# Reading a nanobody's interface with the Doc toxin

The target is the death on curing protein (Doc toxin) from Sphingomonadaceae, possibly just one domain of it: MRIVQWTDPAKADLARIDEDLAAADTDYADRVGAAAIASGRFLADWLGAGPPIDADPTVHKWPVKATPYLLLYRVIDDTPHILRVRHAHEDWASDF

The starting binder is a nanobody (VHH): QVQLQESGGGLVQAGGSLTLSCAVSGLTDILKYIGWFRQAPGKEREFVAAISWSGGSTYYTDSVKGRFTISRDNAKNTVFLQMNSLKPEDTAVYYCAASIFSSPDFVSNSKLYFYWGQGTQVTVSS

Backbone model:
Amino acid sequence: MRIVQWTDPAKADLARIDEDLAAADTDYADRVGAAAIASGRFLADWLGAGPPIDADPTVHKWPVKATPYLLLYRVIDDTPHILRVRHAHEDWASDF
Amino acid sequence: QVQLQESGGGLVQAGGSLTLSCAVSGLTDILKYIGWFRQAPGKEREFVAAISWSGGSTYYTDSVKGRFTISRDNAKNTVFLQMNSLKPEDTAVYYCAASIFSSPDFVSNSKLYFYWGQGTQVTVSS
């Protein structure tokens, strides 16, 4: 099974998303967390699935299934490195 | 950056006791749980115990209940695993790990722990 590397910023993003969602709906927070992890594992098997972003063509985006969130990742040594977890409607591109 | 460092492992005779420590450092404000996992040679890593970062809730796998106690020293950001009545079957490398997820349903799932220590060997001789 291929490895997924979660960067510290991505872990912090996911922690804040979980905390914010769990304050209102713990079941939804759990589904989002599980979906994010599953999406990362999917990318380990399908490294080129996400299109590159305009700001940095080495960075790709991929939707977290059934949620409004995106994984932003880079492939290094055949391993997806999850850089950020961001809401699709945020101005996430300005961070790159 | 969260870092975890285990200590306290060693060789002990069956029926003996050991205390493992996990020193937690870095930006700990996102942590929700600290867990202990163990892995014996040729076996999968298994859940042992977890404690909420606030220190209010504890969780144990059935085979260690009544023998192991997890606790936290609030002043030092250190989590302890007190292991009593040790058996040869407890022989393993013990890892502390940290989770960012709020739900207690995730405490036993090692795949949802993002931060891991290097491990400390516990050997229980008969």
């Amino acid at each position: 099974m291929r490895i997924v590397q979660w960067t510290d910023p991505a872990k912090a993003d996911l922690a804040r998303i979980d905390e914010d969602l769990a304050a209102a709906d713990t079941d939804y927070a759990d589904r989002v967390g599980a979906a994010a992890i599953a999406s990362g594992r999917f990318l380990a098997d399908w490294l080129g699935a996400g299109p590159p972003i305009d700001a940095d063509p080495t960075v790709h985006k991929w939707p977290v299934k059934a949620t409004p969130y995106l994984l932003l990742y880079r492939v290094i040594d055949d391993t997806p490195h999850i850089l950020r977890v961001r809401h699709a409607h945020e101005d996430w591109a300005s961070d790159f | 950056q969260v870092q975890l460092q285990e200590s306290g492992g060693g060789l002990v005779q069956a029926g003996g006791s050991l205390t493992l420590s996990c020193a937690v450092s870095g930006l700990t404000d996102i942590l929700k749980y600290i867990g202990w996992f163990r892995q014996a040679p040729g076996k999968e890593r298994e859940f042992v115990a977890a404690i909420s970062w606030s220190g209010g809730s504890t969780y144990y796998t059935d085979s260690v209940k009544g023998r192991f106690t997890i606790s936290r020293d609030n002043a030092k950001n250190t989590v302890f695993l007190q292991m009593n009545s040790l058996k040869p079957e407890d022989t393993a490398v013990y890892y502390c790990a940290a989770s960012i997820f709020s739900s207690p349903d995730f405490v036993s799932n090692s795949k949802l722990y993002f931060y891991w220590g290097q491990g400390t060997q516990v050997t229980v001789s008969s």

The site is mostly helical. Target Leu14, Ala15, Ala34 and Ile37, together with Trp6 from a loop, offer a hydrophobic surface. Around it lie the target's acidic Asp18, Asp27 and Asp30 and its basic Lys11 and Arg41. The nanobody engages mainly through CDR3, while its CDR1 residue Ile30 rests on target Ala15. Numbering runs sequentially along each chain and follows no antibody scheme.

Every structure and binding outcome here is computed, and nothing has been measured. Each step makes a substitution in the best design so far, which I call the reference.

## CDR3 along the charged rim and hydrophobic surface

Step 1 is D105E. Binder Asp105 sits near target Asp30, which shares its negative charge. The prediction is a regression from the reference. Glu105 lies close to both Asp27 and Asp30 of the target, so the longer side chain probably just carries the unwelcome charge further into an acidic patch.

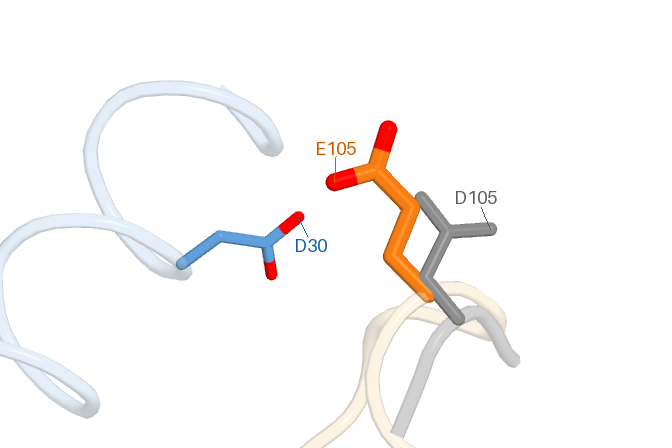
D105E beside target Asp30, with the old side chain in gray, the new one in orange and target residues in blue. Throughout, dashed lines are the polar contacts of just the one model drawn; some don't hold up in repeat predictions, and the text doesn't count them.

Step 2 is Y115H, at the end of CDR3, where binder Tyr115 leans against target Lys11. For this variant, binding probably deteriorates sharply. The model finds no reliable placement for the binder, leaving no new contacts to read. The smaller, more polar histidine may be a poor cover for the lysine's hydrocarbon stem.

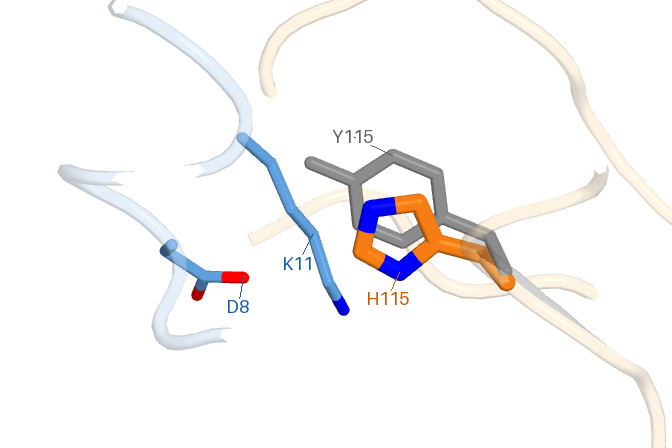
Y115H laid onto the earlier design's pose, with target Asp8 and Lys11.

Step 3, S103F, replaces a binder serine that hydrogen-bonds to target Asp30. I expect it to weaken binding greatly. No trustworthy pose emerges, but phenylalanine has no hydroxyl for that bond and may be too bulky for the space.

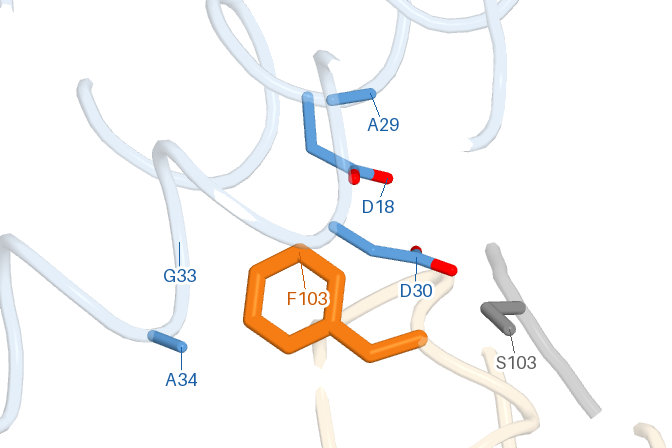
S103F among target Asp18, Ala29, Asp30, Gly33 and Ala34.

Step 4 is F114A. Binder Phe114 nestles among target Trp6, Lys11, Leu14 and Ile37. The computed result falls far below the reference, and the binding geometry becomes uncertain. A methyl group probably leaves too much of this hydrophobic surface uncovered.

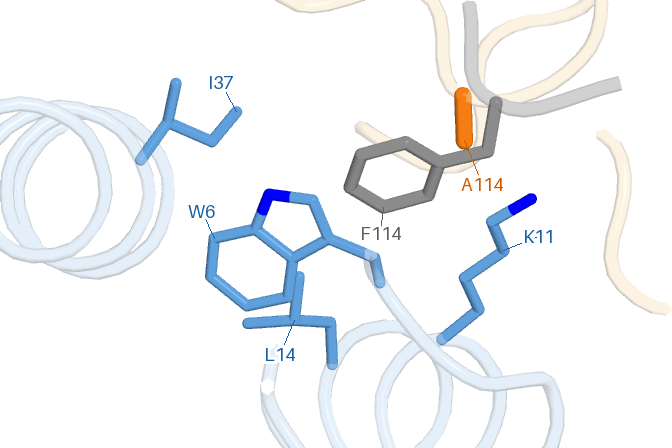
F114A with target Trp6, Lys11, Leu14 and Ile37.

Step 5, F101L, changes the binder ring that spans target Leu14, Asp18 and Ile37. Binding probably deteriorates. Leu101 keeps only the Asp18 contact, which suggests that leucine lacks the reach or flat shape to meet the hydrophobic partners.

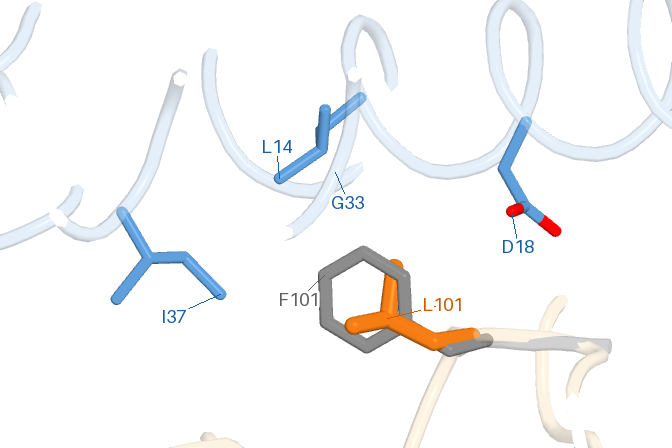
F101L with target Leu14, Asp18, Gly33 and Ile37.

## The CDR2 loop

Step 6 is W53V, at a binder tryptophan with no consistent target contact. My expectation is that binding stays about the same. Val53 finds no steady partner either, so this position seems to lie outside the working interface. The starting design is still the reference.

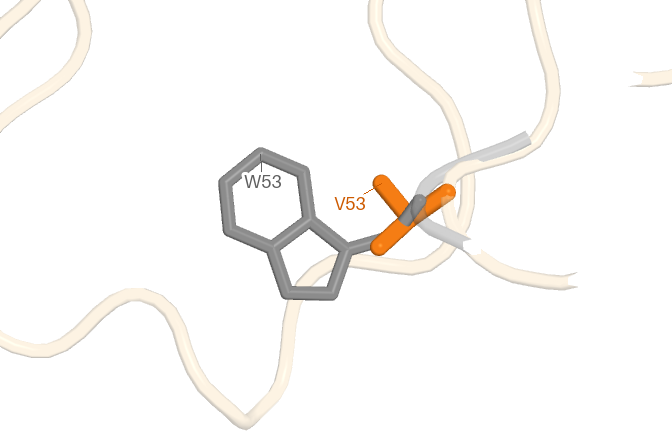
W53V, with no target residue near enough to draw.

## CDR3 opposite target Asp30, Trp6 and Ile37

Step 7, D105R, returns to the binder aspartate beside target Asp30. This is a predicted improvement on the reference. Arg105 forms salt bridges with target Asp27 and Asp30 and also lies against the latter. Relief of charge repulsion is a likely reason, though this step cannot separate that from the new bridges. D105R is carried forward.

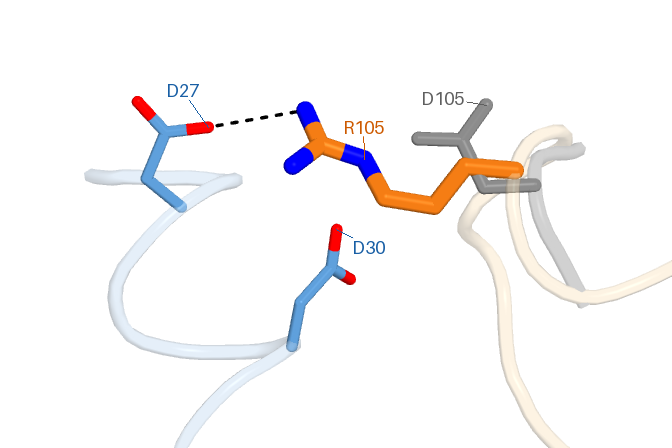
D105R with target Asp27 and Asp30.

Step 8 is F114L, at the binder ring that touches target Trp6, Lys11, Leu14 and Ile37. Binding to the target probably improves. Leu114 gives up Leu14, keeps the other partners and adds a backbone hydrogen bond to target Lys11. Taken with the alanine result, this suggests that the position needs hydrophobic bulk, and that leucine supplies it while letting the backbone settle better. F114L joins the reference.

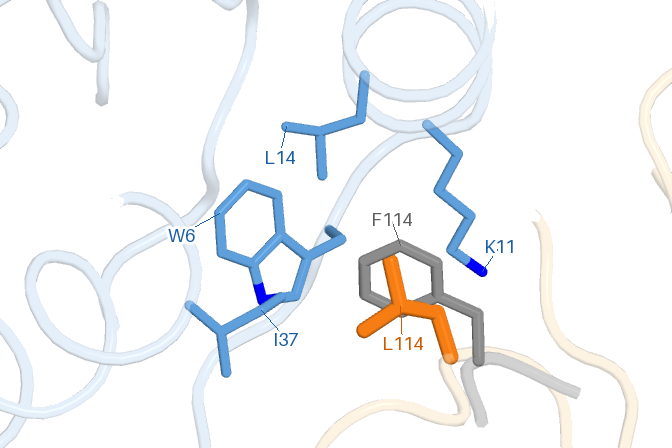
F114L with target Trp6, Lys11, Leu14 and Ile37.

Step 9, L112F, enlarges a binder residue resting on target Ile37. I expect it to strengthen binding. Phe112 covers target Ala34 as well as Ile37, while binder Gln1 loses a backbone hydrogen bond to target Asp8. The extra hydrophobic burial apparently outweighs that loss, and L112F is kept.

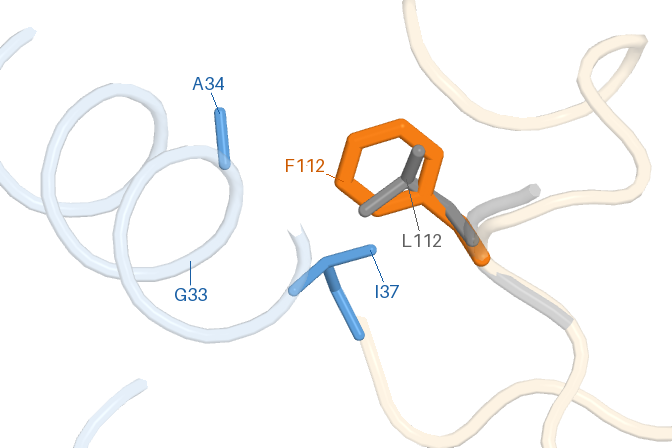
L112F with target Gly33, Ala34 and Ile37.

## Binder residues 100 to 105 between the helices

Step 10 is F101R. In the current reference, binder Phe101 lies against target Asp18, Gly33 and Ile37. The prediction is a severe regression, with no dependable pose. Although arginine could in principle pair with the aspartate, burying its charge beside the isoleucine is probably costly.

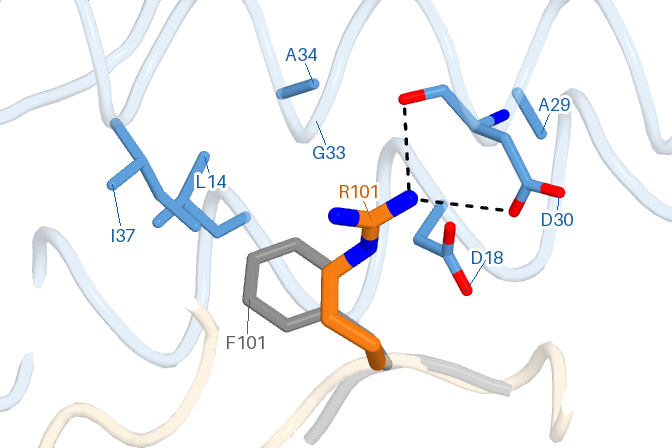
F101R amid target residues including Leu14, Asp18, Asp30 and Ile37.

Step 11, S103R, exchanges the binder hydroxyl bonded to target Asp30 for a long, positive side chain. Binding probably deteriorates a great deal. Arg103 does form a salt bridge with target Asp30, and touches both it and Thr26. Those contacts don't explain the loss, but the loop may have difficulty accommodating so large a residue.

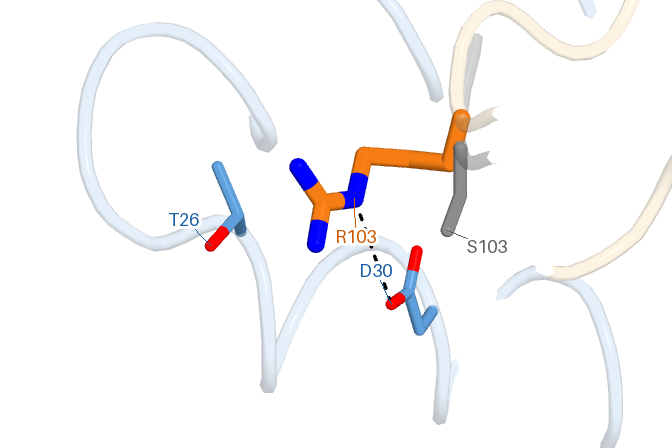
S103R with target Thr26 and Asp30.

Step 12 is S102T. Binder Ser102 holds target Asp18 through backbone and side-chain hydrogen bonds. My guess from the model is that binding is essentially unchanged. Thr102 preserves those bonds and adds contact with target Ala22, which seems to be worth little. The reference keeps serine.

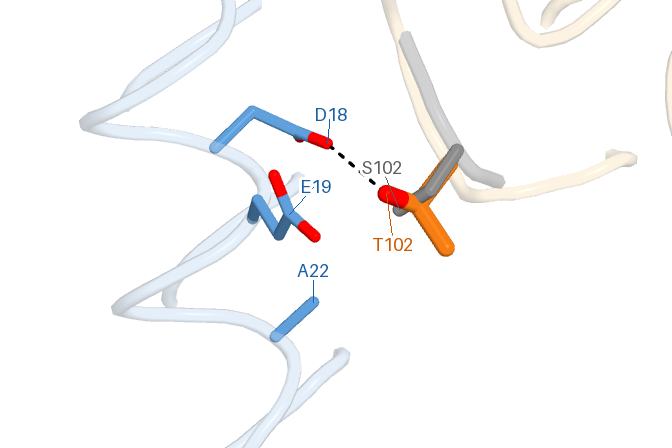
S102T with target Asp18, Glu19 and Ala22.

Step 13, S103N, puts an amide in place of the binder hydroxyl that bonds to target Asp30. The computed outcome is a large drop from the reference. Asn103 still hydrogen-bonds to that aspartate and also presses against it. Keeping the bond is evidently insufficient, so I suspect that serine's small size matters.

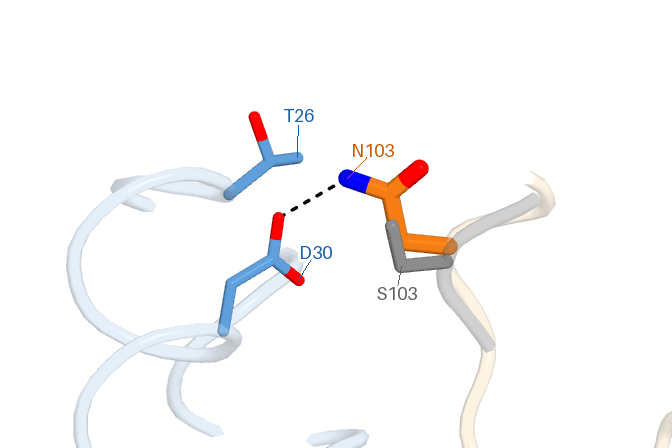
S103N with target Thr26 and Asp30.

Step 14 is R105T, replacing the binder arginine paired with target Asp27 and Asp30. Binding probably stays about where it is. Thr105 offers a hydrogen bond to target Asp30 in place of the salt bridges. Since a neutral residue does about as well, the gain in step 7 likely comes mostly from removing the negative charge. Arg105 stays in the reference.

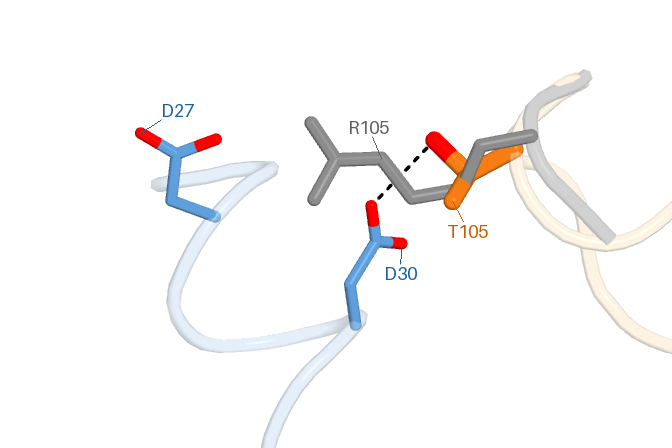
R105T with target Asp27 and Asp30.

Step 15, F101M, swaps the binder ring on target Asp18, Gly33 and Ile37 for a flexible hydrophobic chain. I expect much weaker binding. Met101 reaches only target Gly33. With leucine and arginine also falling short, the broad, rigid ring looks like the important feature.

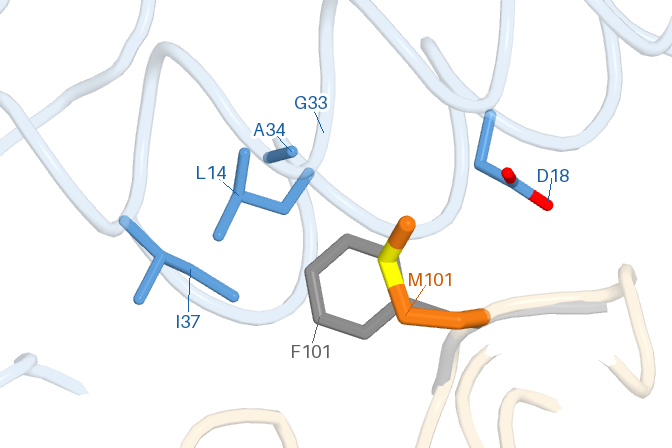
F101M with target Leu14, Asp18, Gly33, Ala34 and Ile37.

Step 16 is I100G, at the binder side chain covering target Leu14 and Ala15. The model puts this variant far behind the reference. The pose shifts, and Gly100 makes a backbone hydrogen bond to target Lys11. Binder Phe101 leaves target Asp18 and Gly33 for Trp6 and Lys11, binder Arg105 meets target Asp18, and binder Ile30 loses target Ala15. The isoleucine probably holds the loop in register, both by packing and by being less flexible than glycine.

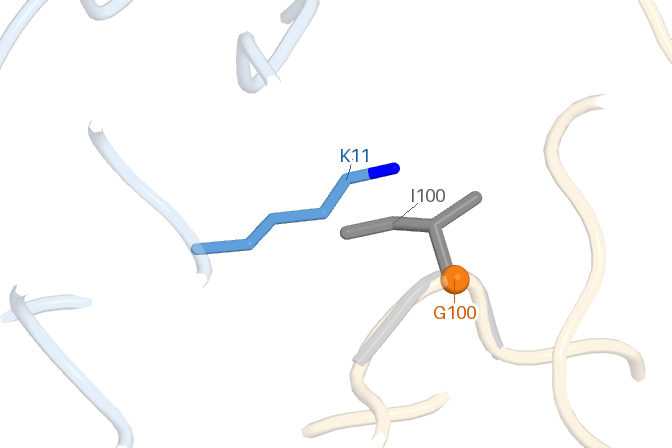
I100G with target Lys11, the old binder laid onto the new pose.

Step 17, S102N, revisits the binder serine whose backbone and hydroxyl bond to target Asp18. Binding likely persists much as before. Asn102 retains only the backbone bond, suggesting that the side-chain bond is dispensable. The substitution is not adopted.

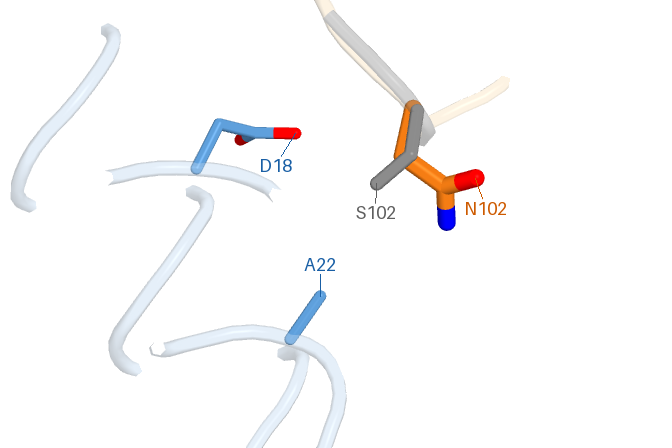
S102N with target Asp18 and Ala22.

## CDR3 opposite target Arg41 and Asp30

Step 18 is K111F. Binder Lys111 lies against target Arg41, bringing positive charges together. I expect it to leave binding about the same. Phe111 keeps the contact without the like charge. Perhaps solvent already screens the repulsion, though the contacts don't settle this. The reference retains lysine.

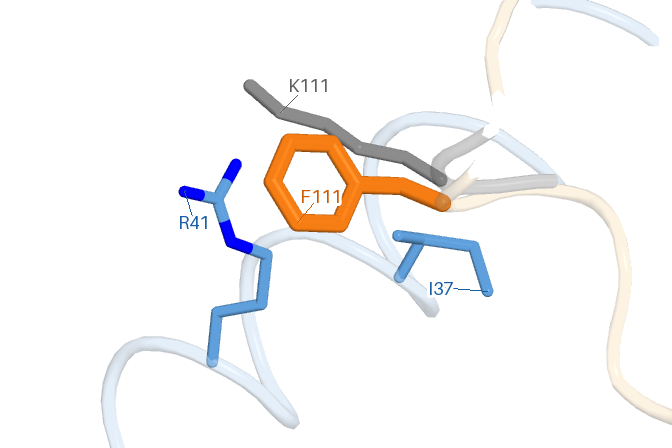
K111F with target Ile37 and Arg41.

Step 19 repeats S103F in the updated reference, where binder Ser103 still hydrogen-bonds to target Asp30. The prediction is a large regression. Phe103 touches that aspartate without bonding to it, binder Phe106 loses its own contact with it, and binder Phe101 picks up target Leu14. The added bulk seems to disturb how the neighboring residues sit.

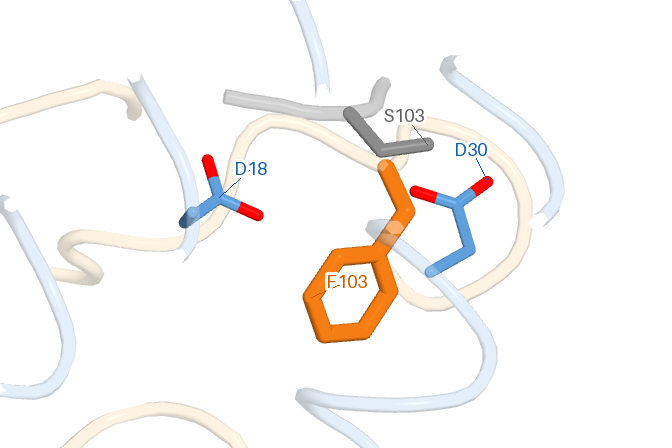
S103F with target Asp18 and Asp30.

## The interface as a whole

The best design is D105R+F114L+L112F, with a confidently modelled interface and predicted binding far better than the start: QVQLQESGGGLVQAGGSLTLSCAVSGLTDILKYIGWFRQAPGKEREFVAAISWSGGSTYYTDSVKGRFTISRDNAKNTVFLQMNSLKPEDTAVYYCAASIFSSPRFVSNSKFYLYWGQGTQVTVSS

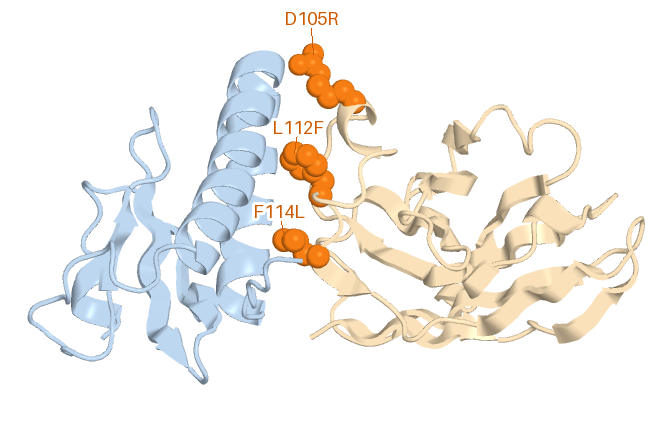
The whole final complex, with the target in pale blue, the binder in pale orange and the side chains that differ from the start as orange spheres.

The predictions favor a CDR3 that covers the target's hydrophobic surface with side chains of the appropriate shape. That means binder Ile100 over target Leu14 and Ala15, phenylalanines at binder positions 101 and 112 around target Ile37, and binder Leu114 against target Trp6, Lys11 and Ile37. At binder position 115, tyrosine is strongly preferred to histidine.

Facing the acidic residues, they favor a small serine at binder position 103, a backbone hydrogen bond from position 102 to target Asp18, and a positive or neutral polar residue at binder position 105. Binder positions 53, 102 and 111 tolerate the alternatives tried.

In the binder, the predictions argue against an acid at 105, anything larger than serine at 103, loss of the ring at 101, and stripping the side chain from 100 or 114. Even a new salt bridge to this target can come with much weaker predicted binding, so check that a side chain fits before relying on its charge.